# Editing a minibinder against a GFA family protein

Our target is a GFA family protein from Ruegeria.

Target sequence: MSCVTCHCDSCRRQCAAPMTTYFGVRDGQWCWTGEAPKTFNSSPGVERCFCPNCGTPISFRSQSMSDVLHLYVATLEDPNQLEPTLHVAHEEKLHWLKLGDDLPTCIGPDYTKVQPLP

Starting binder sequence: MEEIKKFLREEKILFMVISDRSLMGILVGFGVEETDEGFKIYISVNPKEPIFISKDEKEVIDKLREIIKENN

Computed backbone of the complex, before any changes:
């Protein structure tokens, strides 16, 4: 499973959105530009990155999958290139958010559900 | 940075737009940043120092083509 939509509070806060979609990459599959982005810990074991110049939410990394960086689909030039296949942290979904997809759901932010792109 | 983006789309490179002045190539693992000194290219081997700087988008595209070929 390469790409998921997350309803957790930390993802909502970082992206200022009712949900966000992310995918995973391993070392060598990404590279920061210039100075390292700014980071903060949104919850135990989860570090998030954003651009200090424009505020764009970029990524997060969990200690449970420390070799994978999670990147937000919405920042892809063509966000349609990756489609989510699963809703995670579905117990935290905002009740007024009505979605029309038939994707499976799971409880909790199980970061192992997102394997790095091949 | 529009010519660089056009080139990447034509080559079917997955990339993220971080801001109006920066993008990150995915899977190939490069960064491009537009600055007053020109466009700076970064790669993951030494991400703190640009490996190439040019104000000419064509020269940047030529360098990116080289990077993409070497990673495949």
């Amino acid at each position: 499973m390469s790409c998921v939509t997350c309803h957790c509070d930390s993802c909502r806060r970082q992206c200022a959105a009712p949900m966000t979609t992310y995918f995973g990459v391993r070392d060598g599959q990404w590279c920061w530009t210039g100075e390292a982005p700014k980071t903060f810990n949104s919850s135990p074991g989860v570090e998030r990155c954003f651009c200090p110049n424009c505020g764009t939410p970029i990524s997060f990394r969990s200690q449970s999958m420390s070799d994978v960086l999670h990147l937000y689909v919405a920042t892809l030039e063509d966000p349609n290139q990756l489609e989510p296949t699963l809703h995670v942290a579905h117990e935290e979904k905002l009740h007024w958010l009505k979605l029309g997809d038939d994707l499976p759901t799971c409880i909790g932010p199980d970061y192992t559900k997102v394997q790095p792109l091949p | 940075m529009e010519e660089i983006k056009k080139f990447l789309r034509e080559e079917k490179i997955l990339f993220m737009v971080i801001s109006d002045r920066s993008l990150m190539g995915i899977l190939v693992g490069f960064g491009v940043e537009e600055t007053d000194e020109g466009f700076k290219i970064y790669i993951s081997v030494n991400p703190k120092e640009p490996i190439f700087i040019s104000k000419d988008e064509k020269e940047v595209i030529d360098k990116l083509r080289e990077i993409i070929k070497e990673n495949n």

Every structure here is predicted, and every verdict on binding is computed from those structures rather than measured.

## 1. Leu14→Lys and Gly25→Asp

We begin with the starting binder as our reference. Its loop residue Leu14 rests against target Leu76 and Gln81, while Gly25, in strand 2, grazes target Gln29 and Trp30.

This variant is far less likely to bind, by the model, and has no reliable placement. Losing a hydrophobic contact or crowding a charge into glycine's small space could each be responsible.

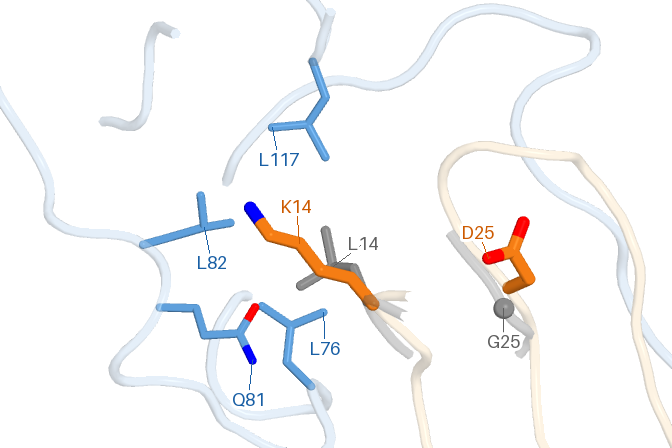
Leu14→Lys and Gly25→Asp, with old side chains in gray, new ones in orange, and target Leu76, Gln81, Leu82 and Leu117 in blue. In every panel, a dashed line is a polar contact in that particular model; only those that persist from model to model count as bonds in the text.

## 2. Ile26→Thr and Ser44→Tyr

Now consider two binder loop positions. Ile26 brushes a largely hydrophobic target patch including Phe23 and Leu71, and Ser44 skims target Gly28, Trp30 and Cys31.

The pair comes out behind in the prediction, with its docking uncertain. Threonine may be too polar for that patch, or tyrosine too bulky for its site.

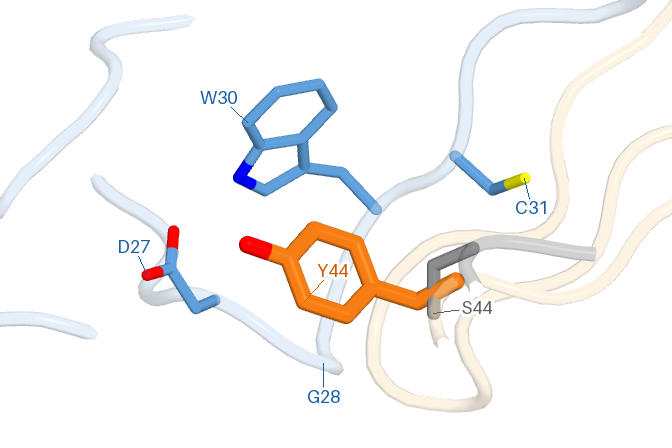
Ser44→Tyr beside target Asp27, Gly28, Trp30 and Cys31.

## 3. Phe15→Tyr, Val17→His and Gly29→Lys

In binder strand 1, Phe15 and Val17 both touch target Glu77 and make backbone hydrogen bonds to target Glu77 and Thr75, respectively. Gly29, in strand 3, lightly meets target Gly28 through Cys31.

These edits are predicted to be severely damaging. No dependable complex emerges, perhaps because larger side chains hold the backbones apart.

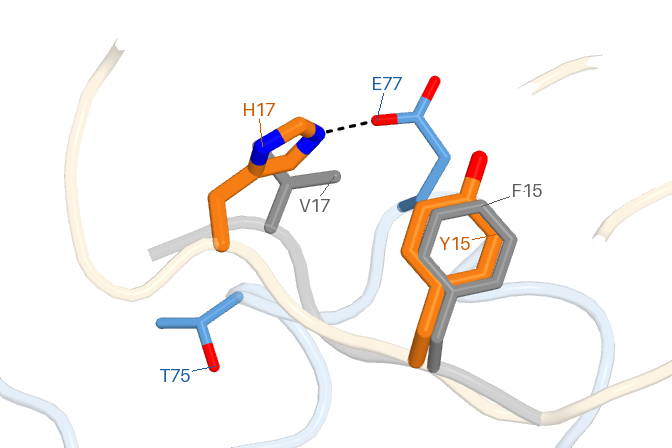
Phe15→Tyr and Val17→His near target Thr75 and Glu77.

## 4. Phe15→Met, Met16→Arg and Ile18→Arg

Stay on that strand, where Phe15 meets target Glu77. Met16 lies against target Leu71, Thr75 and Leu76, and Ile18 against target Ile58.

The variant falls far behind in the prediction and cannot be placed reliably. Two long, charged arginines plausibly suit this hydrophobic surface poorly, though losing Phe15 may also matter.

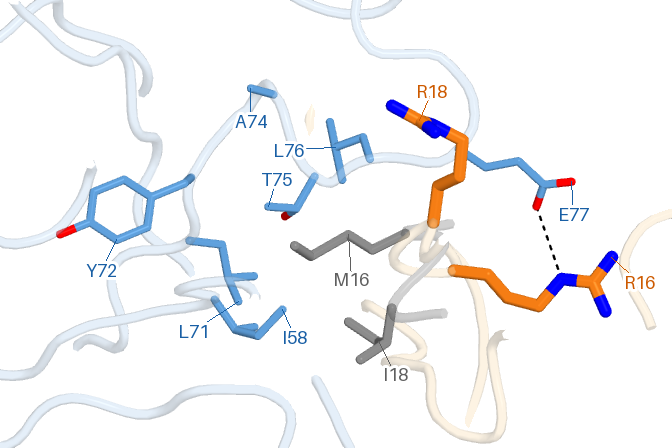
Met16→Arg and Ile18→Arg with target residues including Ile58, Leu71, Thr75 and Leu76.

## 5. Ile43→Leu

Binder Ile43, in strand 4, only just reaches target Cys31. Leucine is predicted to be tolerated, without gain, so the reference stays.

The faint contact persists while others shift, with binder Ile18 trading target Ile58 for Trp32. Side-chain branching probably matters little at position 43.

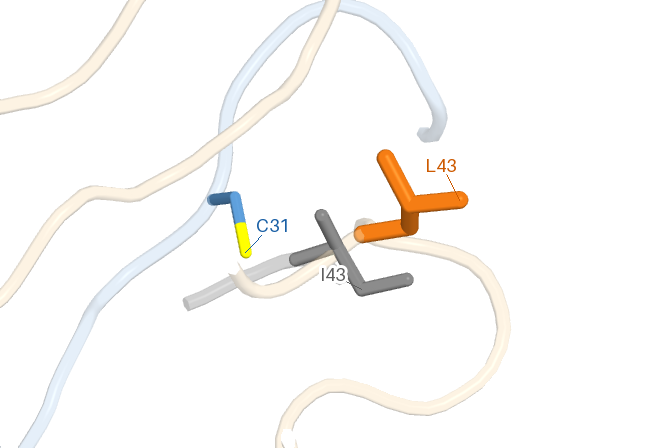
Ile43→Leu next to target Cys31.

## 6. Ile26→Leu and Leu27→Met

Back in the binder loop, Ile26 skirts the hydrophobic patch. Leu27 touches target Gln29 and Leu117, sharing a backbone hydrogen bond with the former.

The prediction comes out level, and we keep neither edit. Leu26 settles against target Phe23, Trp30 and Leu71, while Met27 retains the bond and reaches target Met1 and Val25. Notice that added contacts need not bring an advantage.

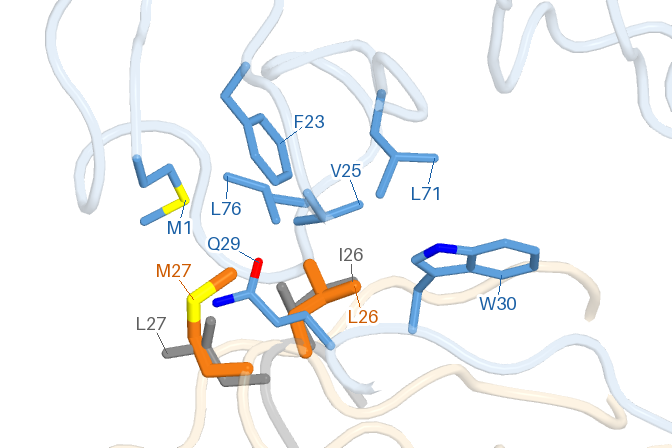
Ile26→Leu and Leu27→Met among target residues including Met1, Phe23, Val25, Gln29, Trp30 and Leu71.

## 7. Ser19→Asp

Binder Ser19 sits in the loop after strand 1, in marginal contact with target Cys54. With aspartate, the design is more likely to bind, by the model, and becomes the reference.

Asp19 nestles against target Cys51 and Cys54 and hydrogen-bonds to target Asn53. Binder Ile18 also gains target Cys51, although Met16 loses target Leu76. Aspartate's extra reach probably helps engage this target loop.

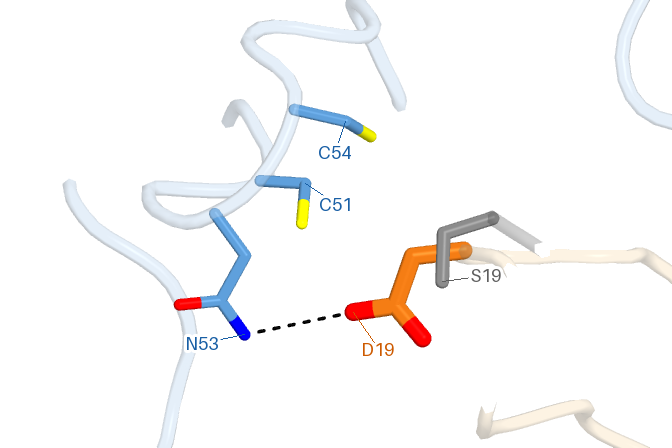
Ser19→Asp facing target Cys51, Asn53 and Cys54.

## 8. Arg9→Ala, Val28→Ala and Phe30→Met

Arg9, in binder helix 1, forms a salt bridge with target Glu77. Loop residue Val28 grazes target Gly28, and Phe30, in strand 3, grazes target Cys31.

The combination is predicted to be very damaging, leaving no trustworthy placement. It is tempting to blame the salt bridge, but this variant cannot separate the three edits.

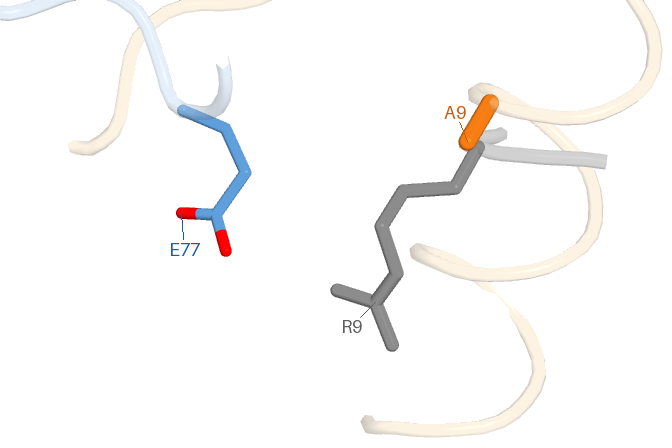
Arg9→Ala opposite target Glu77.

## 9. Leu27→Val, Ile43→Ser and Val45→Asn

Recall that binder Leu27 contacts target Gln29 and Leu117, while Ile43 brushes target Cys31. Loop residue Val45 has no consistent target partner.

This variant comes out ahead in the prediction, and all three edits enter the reference. Val27 keeps the backbone bond to target Gln29 and the Leu117 contact; Ser43 and Asn45 add no partners. The contacts do not explain the gain.

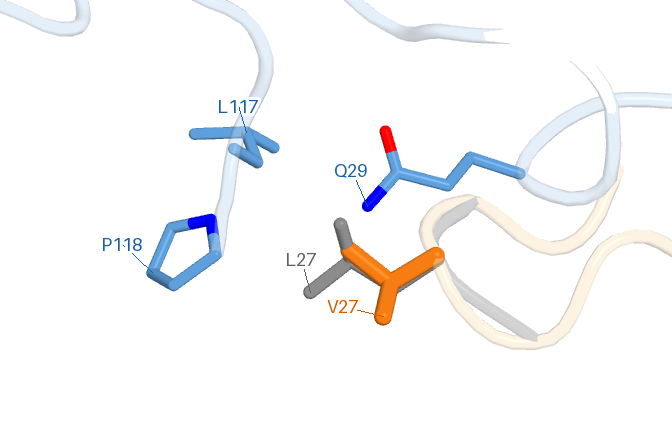
Leu27→Val alongside target Gln29, Leu117 and Pro118.

## 10. Met16→Gln and Asp20→Gly

Binder Met16 now leans on target Leu71 and Thr75, while loop residue Asp20 makes no lasting contact. Together, the edits are predicted to be advantageous, and we carry both forward.

Gln16 gives up target Leu71 but hydrogen-bonds to Thr75. Binder Ile18 gains target Thr56 and Thr75, Ser22 bonds to target Thr33, and Val17 loses its backbone bond. The neutral amide may suit threonine, or glycine may let the loop settle.

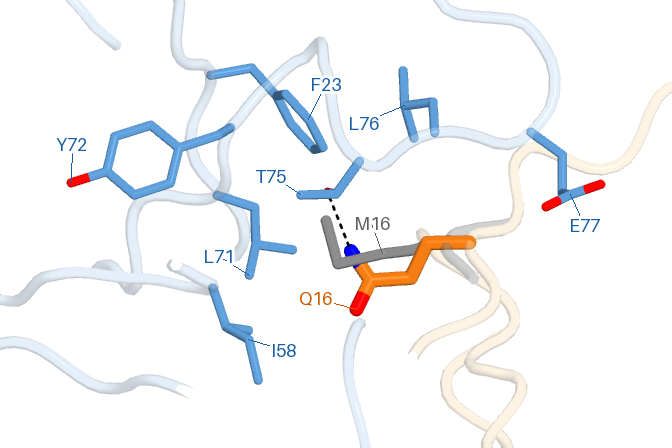
Met16→Gln amid target residues including Ile58, Leu71, Thr75 and Leu76.

## 11. Asp19→Asn

What about the charge on binder Asp19, which rests on target Cys51 and Cys54? The neutral version is about as likely to bind, by the model, so aspartate stays.

Asn19 keeps both cysteine contacts, suggesting that shape matters more here than charge.

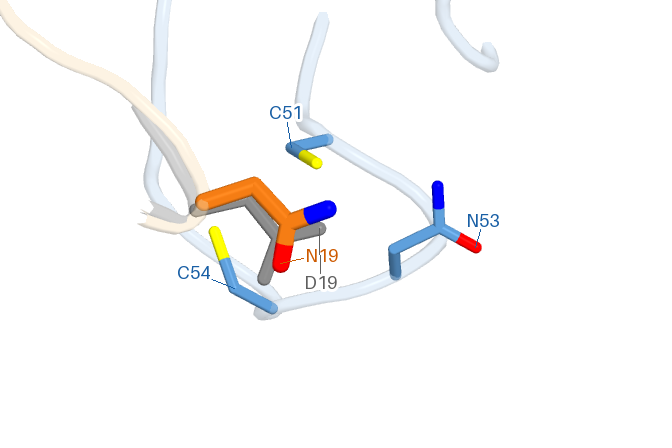
Asp19→Asn beside target Cys51, Asn53 and Cys54.

## 12. Phe15→Leu, Leu23→Arg and Glu33→Ser

Binder Phe15 pairs with target Glu77. Leu23, in strand 2, skims target Thr33, and Glu33, in strand 3, presses against that same threonine.

The prediction puts this variant far behind, with no convincing docking. Lost aromatic bulk, the new charge or a shorter side chain at binder position 33 could each contribute.

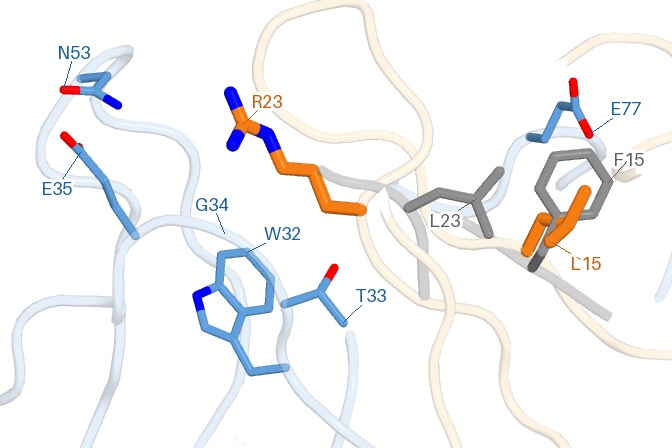
Phe15→Leu and Leu23→Arg with target residues including Trp32, Thr33 and Glu77.

## 13. Phe15→Arg, Ile26→Val and Gly29→Lys

In our reference, Phe15 holds target Glu77, Ile26 sits on target Phe23 and Leu71, and Gly29 lies lightly along target Gly28 through Cys31.

By the model, binding becomes much less likely, and the placement is unreliable. Both variants containing Lys29 fare badly, which suggests crowding, but both also replace Phe15.

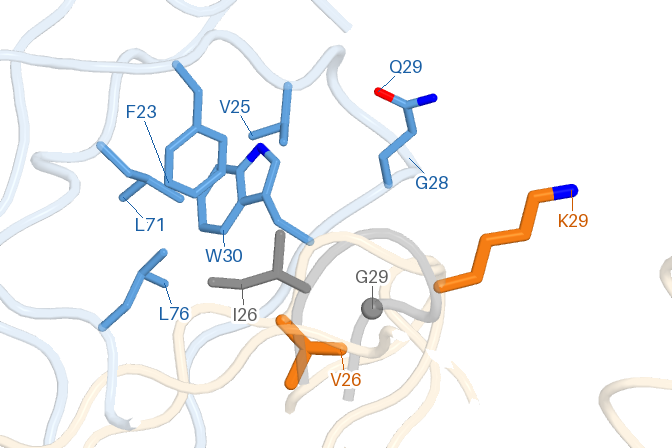
Ile26→Val and Gly29→Lys near target residues including Phe23, Gln29, Trp30 and Leu71.

## 14. Val17→Glu and Ser44→Pro

Binder Val17 touches target Glu77, and Ser44 now touches target Gly28. These edits are predicted to be tolerated, leaving the reference unchanged.

Glu17 restores the backbone bond to target Thr75, and Pro44 adds target Cys31. Meanwhile, binder Ile18 loses target Thr56 and Ile26 loses target Leu71, so gains and losses may cancel.

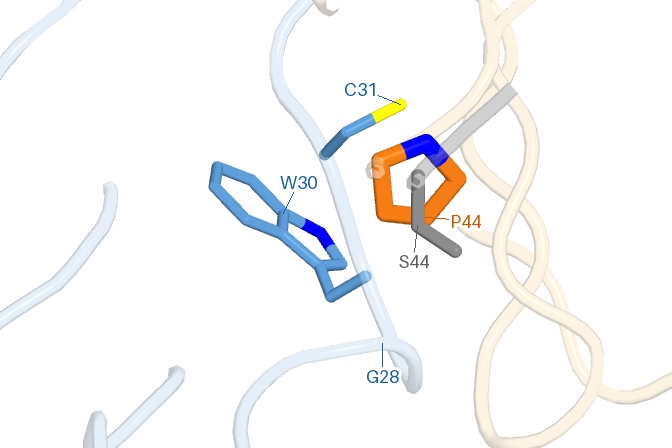
Ser44→Pro by target Gly28, Trp30 and Cys31.

## 15. Glu34→Lys

Binder Glu34, in strand 3, has no regular contact with the target. Reversing its charge comes out even in the prediction, and we retain glutamate.

Although contacts shift elsewhere, Lys34 finds no partner either, which probably explains the indifference.

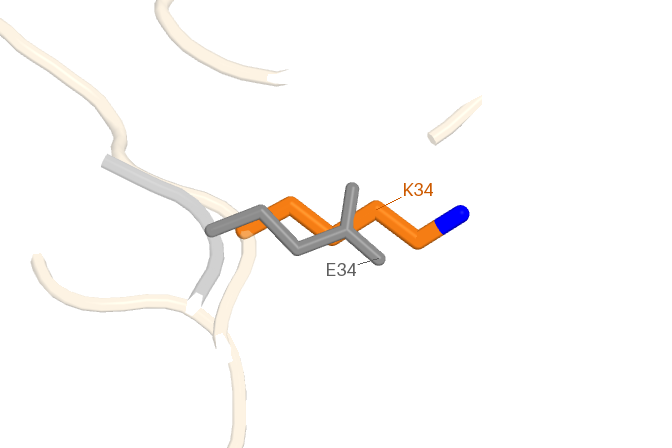
Glu34→Lys, with no target residue close enough to draw.

## 16. Phe30→Met

Binder Phe30 makes only glancing contact with target Cys31. On its own, this edit is predicted to be highly damaging, so phenylalanine stays.

Met30 still grazes that cysteine, but binder Ile18, Ile26 and Tyr42 lose target Thr56, Leu71 and Gly34, respectively. Similar losses occur in tolerated variants, so the cause may instead be the ring's support of the binder's fold. This edit could also account for variant 8.

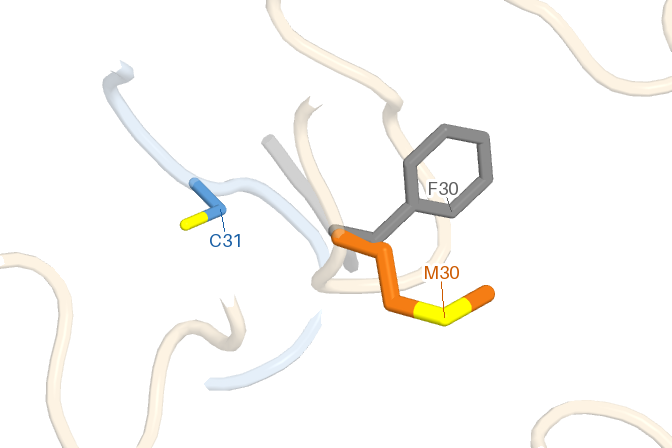
Phe30→Met adjacent to target Cys31.

## What this target wants

Our best design is variant 10, far more likely to bind than the start, by the model, and with a confidently predicted interface. It carries Met16→Gln, Ser19→Asp, Asp20→Gly, Leu27→Val, Ile43→Ser and Val45→Asn.

Final binder sequence: MEEIKKFLREEKILFQVIDGRSLMGIVVGFGVEETDEGFKIYSSNNPKEPIFISKDEKEVIDKLREIIKENN

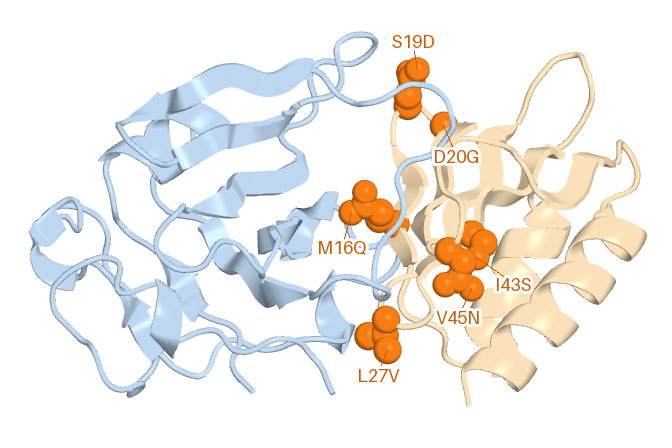
The final complex, with the target pale blue, the binder pale orange and side chains that differ from the start as orange spheres.

So what should we take away? The predictions favor hydrophobic binder side chains at Leu14, on target Leu76 and Leu82; Ile18, on target Cys51 and Ile58; Met24, on target Trp30 and Trp32; and Ile26, on target Phe23 and Leu71. Backbone bonds join binder Phe15 and Val27 to target Glu77 and Gln29, and binder Lys5 now supplies the salt bridge to Glu77.

They also favor aspartate or asparagine at binder position 19, against the target cysteines, and glutamine at 16, beside target Thr75, at least alongside binder Gly20.

Finally, they favor keeping binder Phe30, despite its faint contact. More tentatively, because these edits come in groups, they argue against replacing binder Phe15 or placing charges at binder positions 14, 16, 18, 23, 25 and 29.